Researcher: A loop tyrosine stands out at this site on NusB, the transcription antitermination protein from Francisellaceae.

The target sequence is: MKTTARARNNARLYAVQALYQKKIADNTFSELKIQYYADNADRHYTDWDLFYRLIDAVKTNQDTIDKYIKENSSNGVESINYVDYAVLQVAIAELIECLENPYQVIIKEYVEICYSMGTEEGYKFINAVLQNLAKSIRCEE

The starting 92-residue minibinder is: GPTYYYVSPQAEVELDGRTLIIEVDIPLEGDEPTAEAVVYDEDDPQNPEEIDVTIIEMDTDDEIIVKKVEVELPDGTKVEIPVEPKDYVYIN

In silico complex, binder last:
Amino acid sequence: MKTTARARNNARLYAVQALYQKKIADNTFSELKIQYYADNADRHYTDWDLFYRLIDAVKTNQDTIDKYIKENSSNGVESINYVDYAVLQVAIAELIECLENPYQVIIKEYVEICYSMGTEEGYKFINAVLQNLAKSIRCEE
Amino acid sequence: GPTYYYVSPQAEVELDGRTLIIEVDIPLEGDEPTAEAVVYDEDDPQNPEEIDVTIIEMDTDDEIIVKKVEVELPDGTKVEIPVEPKDYVYIN
């Protein structure tokens, strides 16, 4: 019934990859959902419902997410590389909409995704931003 | 010591020319850890099947540290899966 933690983490990784792809290419959110399932459904056990929910959450909360990122980037939004930005987009969307997932788990997993995608030193920035936002987003529940 | 949210060991088993993937979740919230597991064919990962799992070795002195679990595959085969440090997901 419930998916495994690994299946959920695969969903998170695919969502970050999809949002990174959106910044590089001109894909729509709908195209990304179709493409990623079609390309990856037979590779790893993945929580595809979470993947779709994350993509939809980014789409629905796009302005709020951009505002949160901007408020937490002292050097300006343009200083954030595309991988880090994609990680923040999906992580913030999960913090906003997936209240059943503890924020500590969310932060840990997205920091690890940032590390795995080869963004040296970026994981410190991601951790600091997400820790600050989680206290704001999850404290007011 | 560190606080853990999950322990998620995994194993591969070859059975009748098929590669089966076993994924185990052990949430560490509360006083007593519980475990859940699924198995699926590597070539058909969208069709996981829930299987029985038992924690067969753990330390409970200061912190709960799960060392080993045992799963029972649908055909009755039992597989022991060691838990390695890399399987832990925790808060820093």
């Amino acid at each position: 019934m419930k998916t495994t933690a690994r299946a959920r983490n695969n969903a998170r990784l695919y969502a970050v990859q999809a949002l990174y792809q959106k910044k590089i290419a001109d894909n729509t959110f709908s195209e990304l959902k179709i493409q990623y399932y079609a390309d990856n459904a037979d590779r790893h056990y993945t929580d595809w419902d979470l993947f779709y929910r994350l993509i939809d959450a980014v789409k629905t909360n796009q302005d709020t997410i951009d505002k949160y990122i901007k408020e937490n980037s002292s050097n300006g939004v343009e200083s954030i590389n595309y991988v880090d930005y994609a990680v923040l987009q999906v992580a913030i969307a999960e913090l906003i909409e997936c209240l059943e997932n503890p924020y500590q788990v969310i932060i840990k997993e997205y920091v690890e995704i940032c590390y795995s995608m080869g963004t040296e030193e970026g994981y410190k920035f991601i951790n600091a931003v997400l820790q600050n936002l989680a206290k704001s987003i999850r404290c007011e529940e | 010591g560190p606080t853990y949210y999950y322990v998620s060991p995994q194993a591969e088993v070859e059975l009748d020319g098929r590669t089966l993937i076993i994924e185990v979740d052990i949430p560490l919230e509360g006083d007593e850890p519980t475990a859940e597991a699924v198995v699926y064919d590597e070539d058909d990962p969208q069709n996981p099947e829930e299987i029985d799992v038992t924690i067969i070795e753990m330390d409970t002195d200061d912190e709960i540290i799960v060392k080993k679990v045992e799963v029972e595959l649908p055909d009755g085969t039992k597989v022991e899966i060691p838990v390695e440090p890399k399987d832990y997901v925790y808060i820093n």

Modeller: That is the target's Y45, in a site that also includes its N-terminus and the helix around Q104. All structures and outcomes here come from comparing computed models of the complex, not from measurements. Each step alters the current lead, and its substitutions carry forward only if predicted binding improves.

Researcher: How do the binder substitutions P48E and I91V look for binding?

Modeller: Poor; predicted binding deteriorates sharply. In the binder's loops, P48 rests against the target's Y45 and I91 against its Q104. The variant has no reliable placement. A charge beside the aromatic ring or a shorter hydrophobic side chain could each weaken packing.

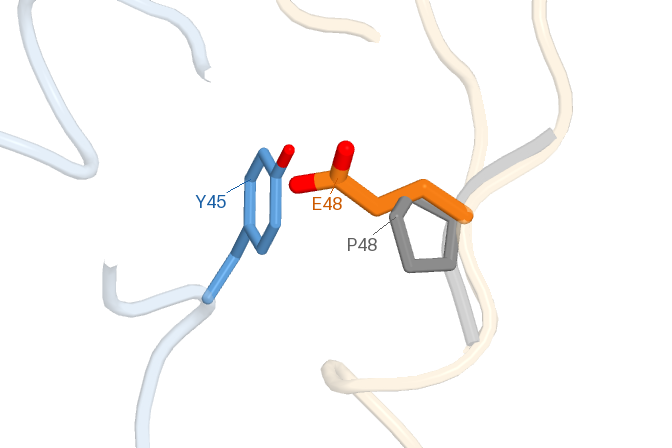
P48E overlaid on the earlier pose near target Y45, with the old side chain gray, the new one orange and target residues blue. Here and below, any dashes link polar atoms that lie close in one sampled model; only those that persist from model to model count as bonds in the text.

Researcher: Should I expect Q10D with E50L to leave binding intact, or change it?

Modeller: Expect a large change for the worse. Q10, on the binder's second strand, lies against the target's R6, while loop residue E50 grazes its M1. No convincing pose remains. Aspartate might seem suited to arginine, and leucine to methionine, so the old contacts leave this unexplained.

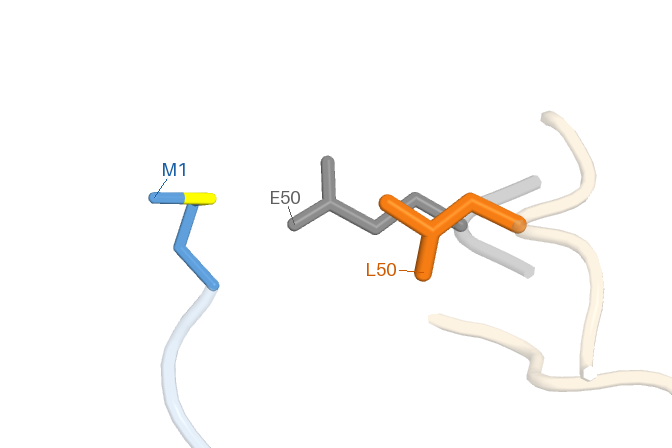
E50L overlaid on the earlier pose near target M1.

Researcher: Does the Y6Q, E49I variant show enhanced affinity over the current lead?

Modeller: Yes, predicted affinity is enhanced, and both are kept. Y6, on the binder's first strand, packed against the target's A5 and V105; glutamine only brushes its A5 and R8. Loop position 49 has no lasting contact either way. The ring appears dispensable, but the contacts don't explain the gain.

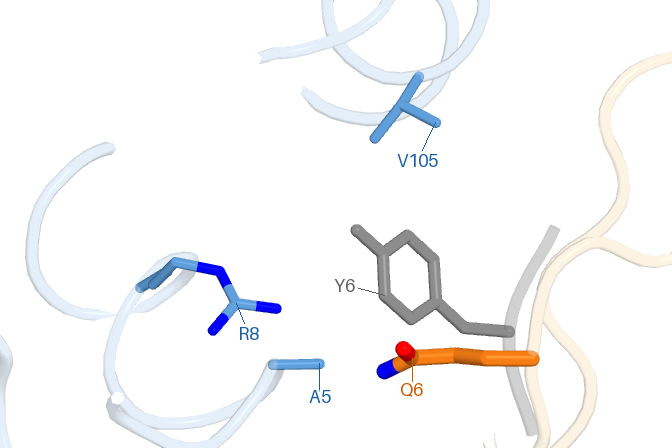
Y6Q with target A5, R8 and V105.

Researcher: How about E23D with I91L?

Modeller: Unremarkable, with predicted binding about unchanged, so neither is kept. On the binder's third strand, D23 retains the hydrogen bond to the target's T4 and packs there instead of against its R6. Binder Q10 loses a hydrogen bond to that arginine, while L91 still meets target Q104. Both substitutions conserve their chemistry, which may explain the tie.

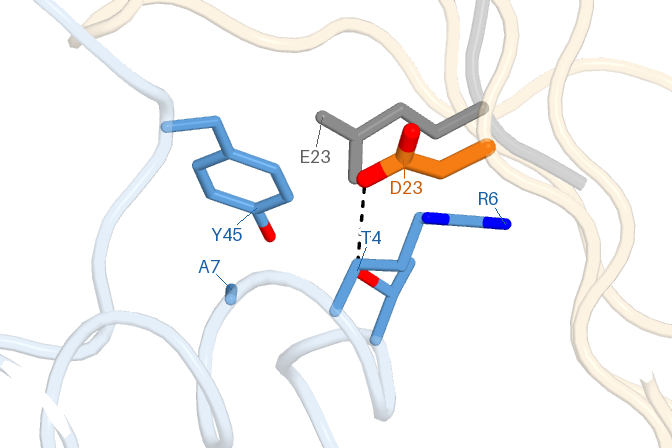
E23D with target T4, R6, A7 and Y45.

Researcher: Would V38Y with P45Q leave binding intact?

Modeller: No, it is predicted to become much worse. V38, on the binder's fourth strand, touches the target's M1 and Y45. The binder's loop residue P45 nestles against target D42, R43, H44 and Y45. The variant cannot be placed confidently, perhaps because tyrosine crowds the interface or the loop needs proline's rigidity.

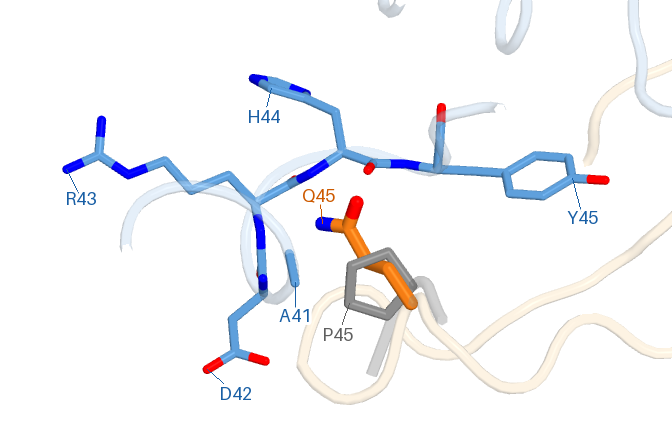
P45Q overlaid on the earlier pose beside target A41 through Y45.

Researcher: Does E36R with P45E enhance affinity?

Modeller: No, modelled affinity is greatly diminished, and the binder sits differently. Its E45 still touches the target's Y45, but gives up the rest of that loop and forms a salt bridge with target R6. Fourth-strand position 36, previously without steady contact, now skims target M1. A new salt bridge need not make up for a lost fit.

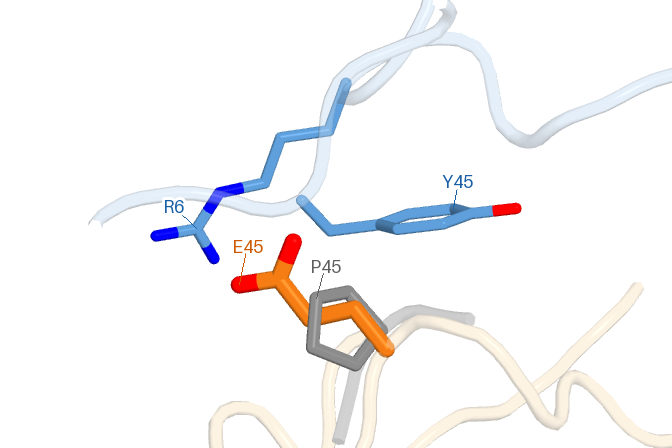
P45E with target R6 and Y45, the old binder overlaid on the new pose.

Researcher: How do D43K and P48M look?

Modeller: Poor; computed binding falls steeply, with no dependable pose. The binder's loop residue D43 only grazed target D42, where lysine might seem a better charge match. Binder P48 lay against target Y45, and flexible methionine may not hold the loop as proline does, though either substitution could be responsible.

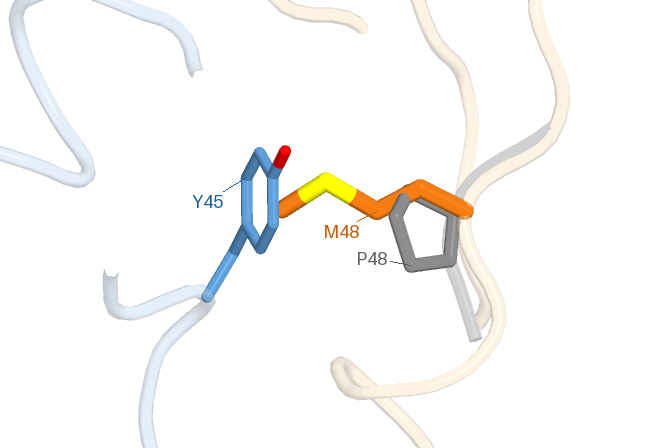
P48M overlaid on the earlier pose near target Y45.

Researcher: Should I expect S8Y with V38Y to change binding?

Modeller: Yes, much for the worse in the prediction. The binder's small loop residue S8 lightly touched target A5 and R6, while V38 met target M1 and Y45. The new pose is uncertain. Large rings may not fit these spaces, but V38Y again has a partner, so its own effect is unresolved.

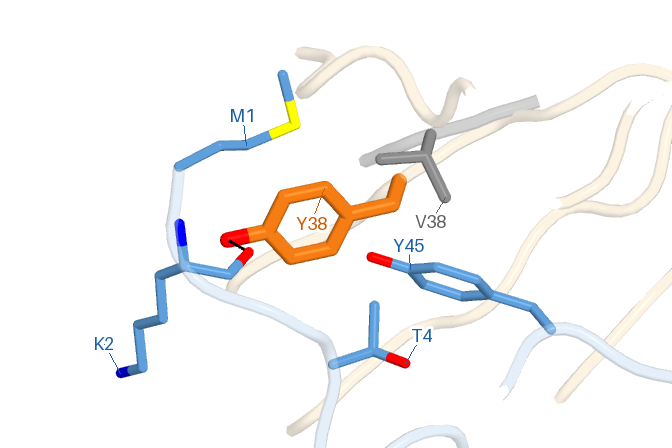
V38Y with target M1, K2, T4 and Y45.

Researcher: Is affinity enhanced with D43K and Q46F?

Modeller: No, predicted affinity is heavily diminished, and no trustworthy pose emerges. The binder's loop residue Q46 hydrogen-bonded to target Y37 and packed against it and A41. Phenylalanine's side chain cannot make that bond. D43K, beside target D42, also appeared in an earlier large loss and may contribute.

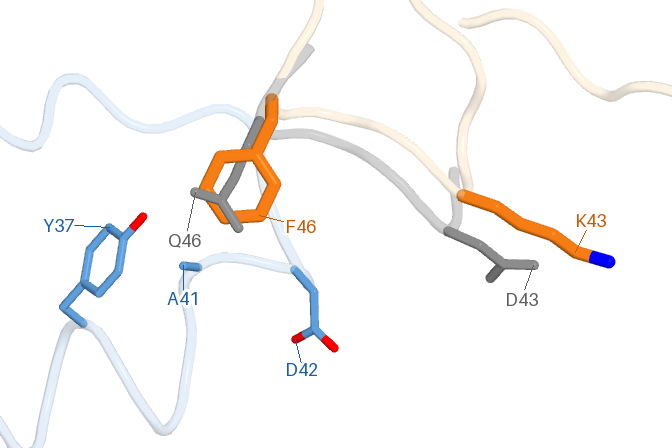
Q46F and D43K with target Y37, A41 and D42.

Researcher: How does Y5R with I91L look for binding?

Modeller: Poor; modelled binding deteriorates. The binder's first-strand Y5 covered target P102 and V105, whereas arginine finds no stable contact, plausibly suiting that nonpolar patch less well. L91 stays against target Q104. Elsewhere, binder Q46 leaves target Y37 and hydrogen-bonds to the backbone of target A41 and H44.

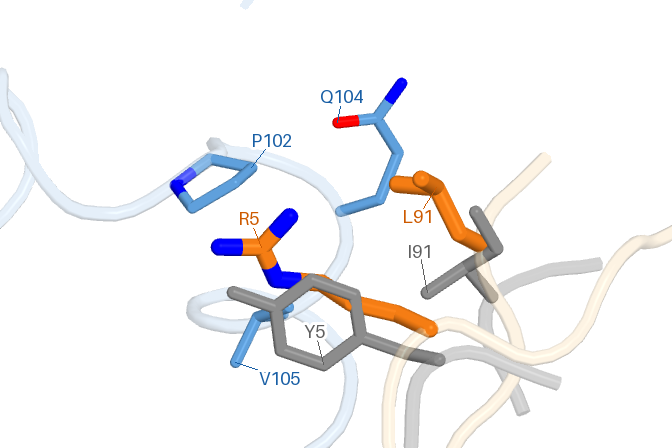
I91L and Y5R with target P102, Q104 and V105.

Researcher: Would Q10S with E23D preserve binding, or change it?

Modeller: Change it, for the worse, according to the model. Binder Q10 hydrogen-bonded to the target's R6 and lay against it; serine scarcely reaches it. D23 gains a salt bridge with that arginine but lacks the hydrogen bond to target T4, and binder Q46 stops packing against target Y37. Shortening both side chains may sacrifice too much reach.

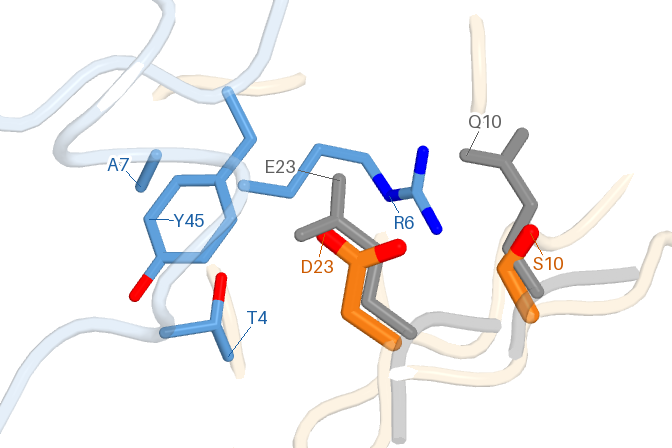
E23D and Q10S with target T4, R6, A7 and Y45.

Researcher: Does the V38L, E50F variant bind more tightly than the current lead?

Modeller: No, it is expected to bind far more weakly and has no credible placement. Both binder positions rested against the target's M1, and V38 also against its Y45. Even leucine may be too large at 38, or the ring at 50 may fit badly.

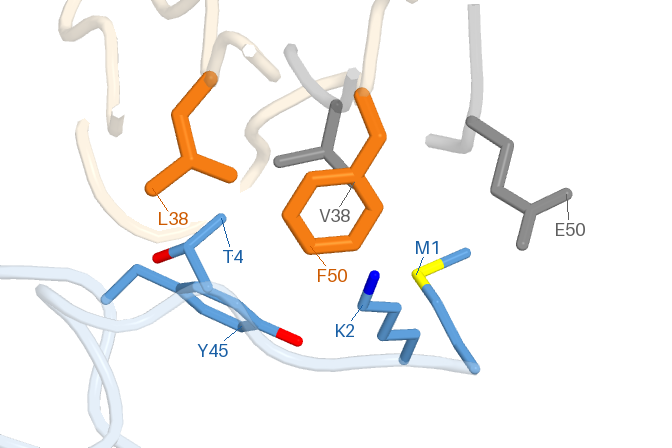
E50F and V38L with target M1, K2, T4 and Y45.

Researcher: What is the outlook for Y5L with D25V?

Modeller: Poor; predicted binding drops a long way, leaving the pose unresolved. D25, on the binder's third strand, lay against target T4 and hydrogen-bonded to the backbone of target A5. Aspartate suits the exposed backbone amides at the start of a helix, and valine offers no equivalent. Y5L also removes the ring beside target P102 and V105, so the cause may be shared.

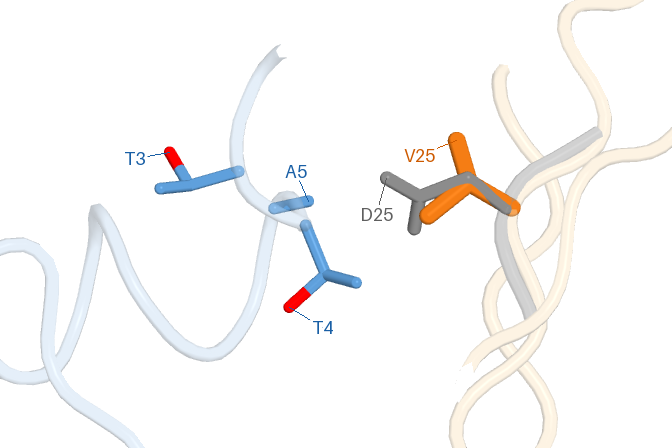
D25V overlaid on the earlier pose near target T3, T4 and A5.

Researcher: Should binding stay intact with V38K and Y90D?

Modeller: No, expect it to worsen greatly, with no reliable pose. Lysine puts a long, charged side chain where valine met the target's M1 and Y45. Y90, on the binder's eighth strand, only brushed target K108, but aspartate is a poor strand former and might unsettle the fold.

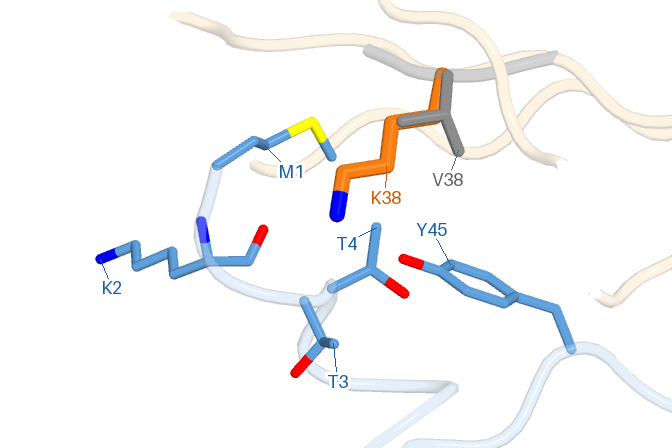
V38K overlaid on the earlier pose near target M1 through T4 and Y45.

Researcher: Does V7A with E23D show enhanced affinity?

Modeller: Yes, computed affinity is enhanced, making this the current lead. First-strand position 7 has no persistent target contact before or after. D23 keeps the hydrogen bond to target T4 and packs against both it and R6. Binder Q10 loses its hydrogen bond to that arginine, and Q46 its packing against target Y37. E23D gave no gain with other partners, so V7A or the combination may matter, for reasons the contacts don't reveal.

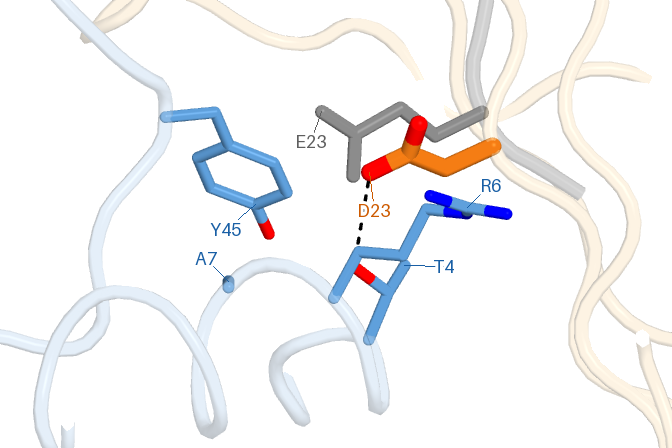
E23D with target T4, R6, A7 and Y45.

Researcher: How do D23Y and V89K look?

Modeller: Poor; predicted binding deteriorates severely, and the placement is uncertain. Tyrosine replaces the compact acid beside the target's T4 and R6. V89, on the binder's eighth strand, sat against target V105 and K108, where lysine could lose nonpolar packing and meet a like charge.

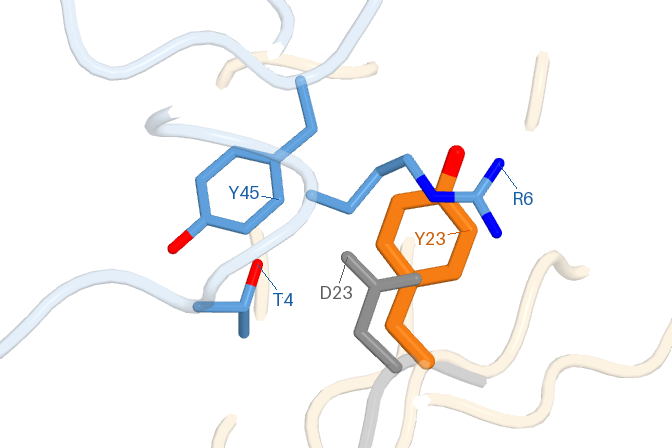
D23Y with target T4, R6 and Y45.

Researcher: Should I expect P27T with E29K to leave binding intact, or change it?

Modeller: Change it, for the better, in the prediction, and both are kept. Neither third-strand position 27 nor loop position 29 steadily touches the target, before or after. Elsewhere, binder D87 gains a salt bridge with target R6 and the backbone of I91 hydrogen-bonds to target Q104, while V38 leaves target Y45. This suggests an indirect adjustment in how the binder sits.

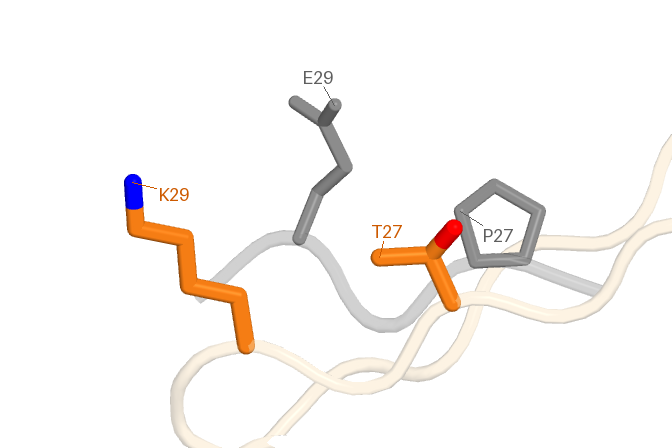
P27T and E29K, with no target residue close enough to be drawn.

Researcher: Which design is best overall?

Modeller: The one carrying Y6Q, V7A, E23D, P27T, E29K and E49I. Its predicted binding is far better than the starting design's, and its interface is modelled with confidence.

Its sequence is: GPTYYQASPQAEVELDGRTLIIDVDITLKGDEPTAEAVVYDEDDPQNPIEIDVTIIEMDTDDEIIVKKVEVELPDGTKVEIPVEPKDYVYIN

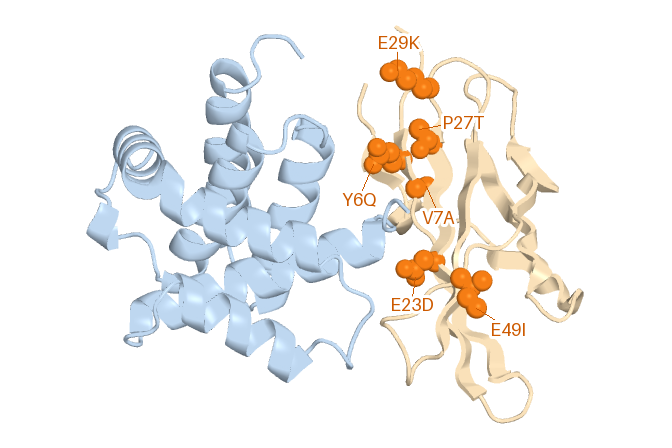
The final complex, with the target pale blue, the binder pale orange and side chains that differ from the start as orange spheres.

Researcher: What does this target want from a binder?

Modeller: Near the target's N-terminus, the predictions favor polar and acidic partners: binder D23 bonding to target T4, D25 to the backbone of target A5, and binder Q10, D87 and the S8 backbone around target R6. At the target's Y45 loop, they favor the rings of binder Y40, P45 and P48, with the Q46 amide bonding to target Y37 and D42. Along the target's P102 to K108 stretch, they favor aliphatic side chains at binder positions 89 and 91.

They argue against replacing those two prolines, enlarging binder V38, or putting hydrophobic or aromatic residues in place of binder D23, D25 or Q46. Substitutions came in pairs, so each of these preferences is an inference. Positions outside the interface deserve attention too, since every predicted gain included one with no steady target contact.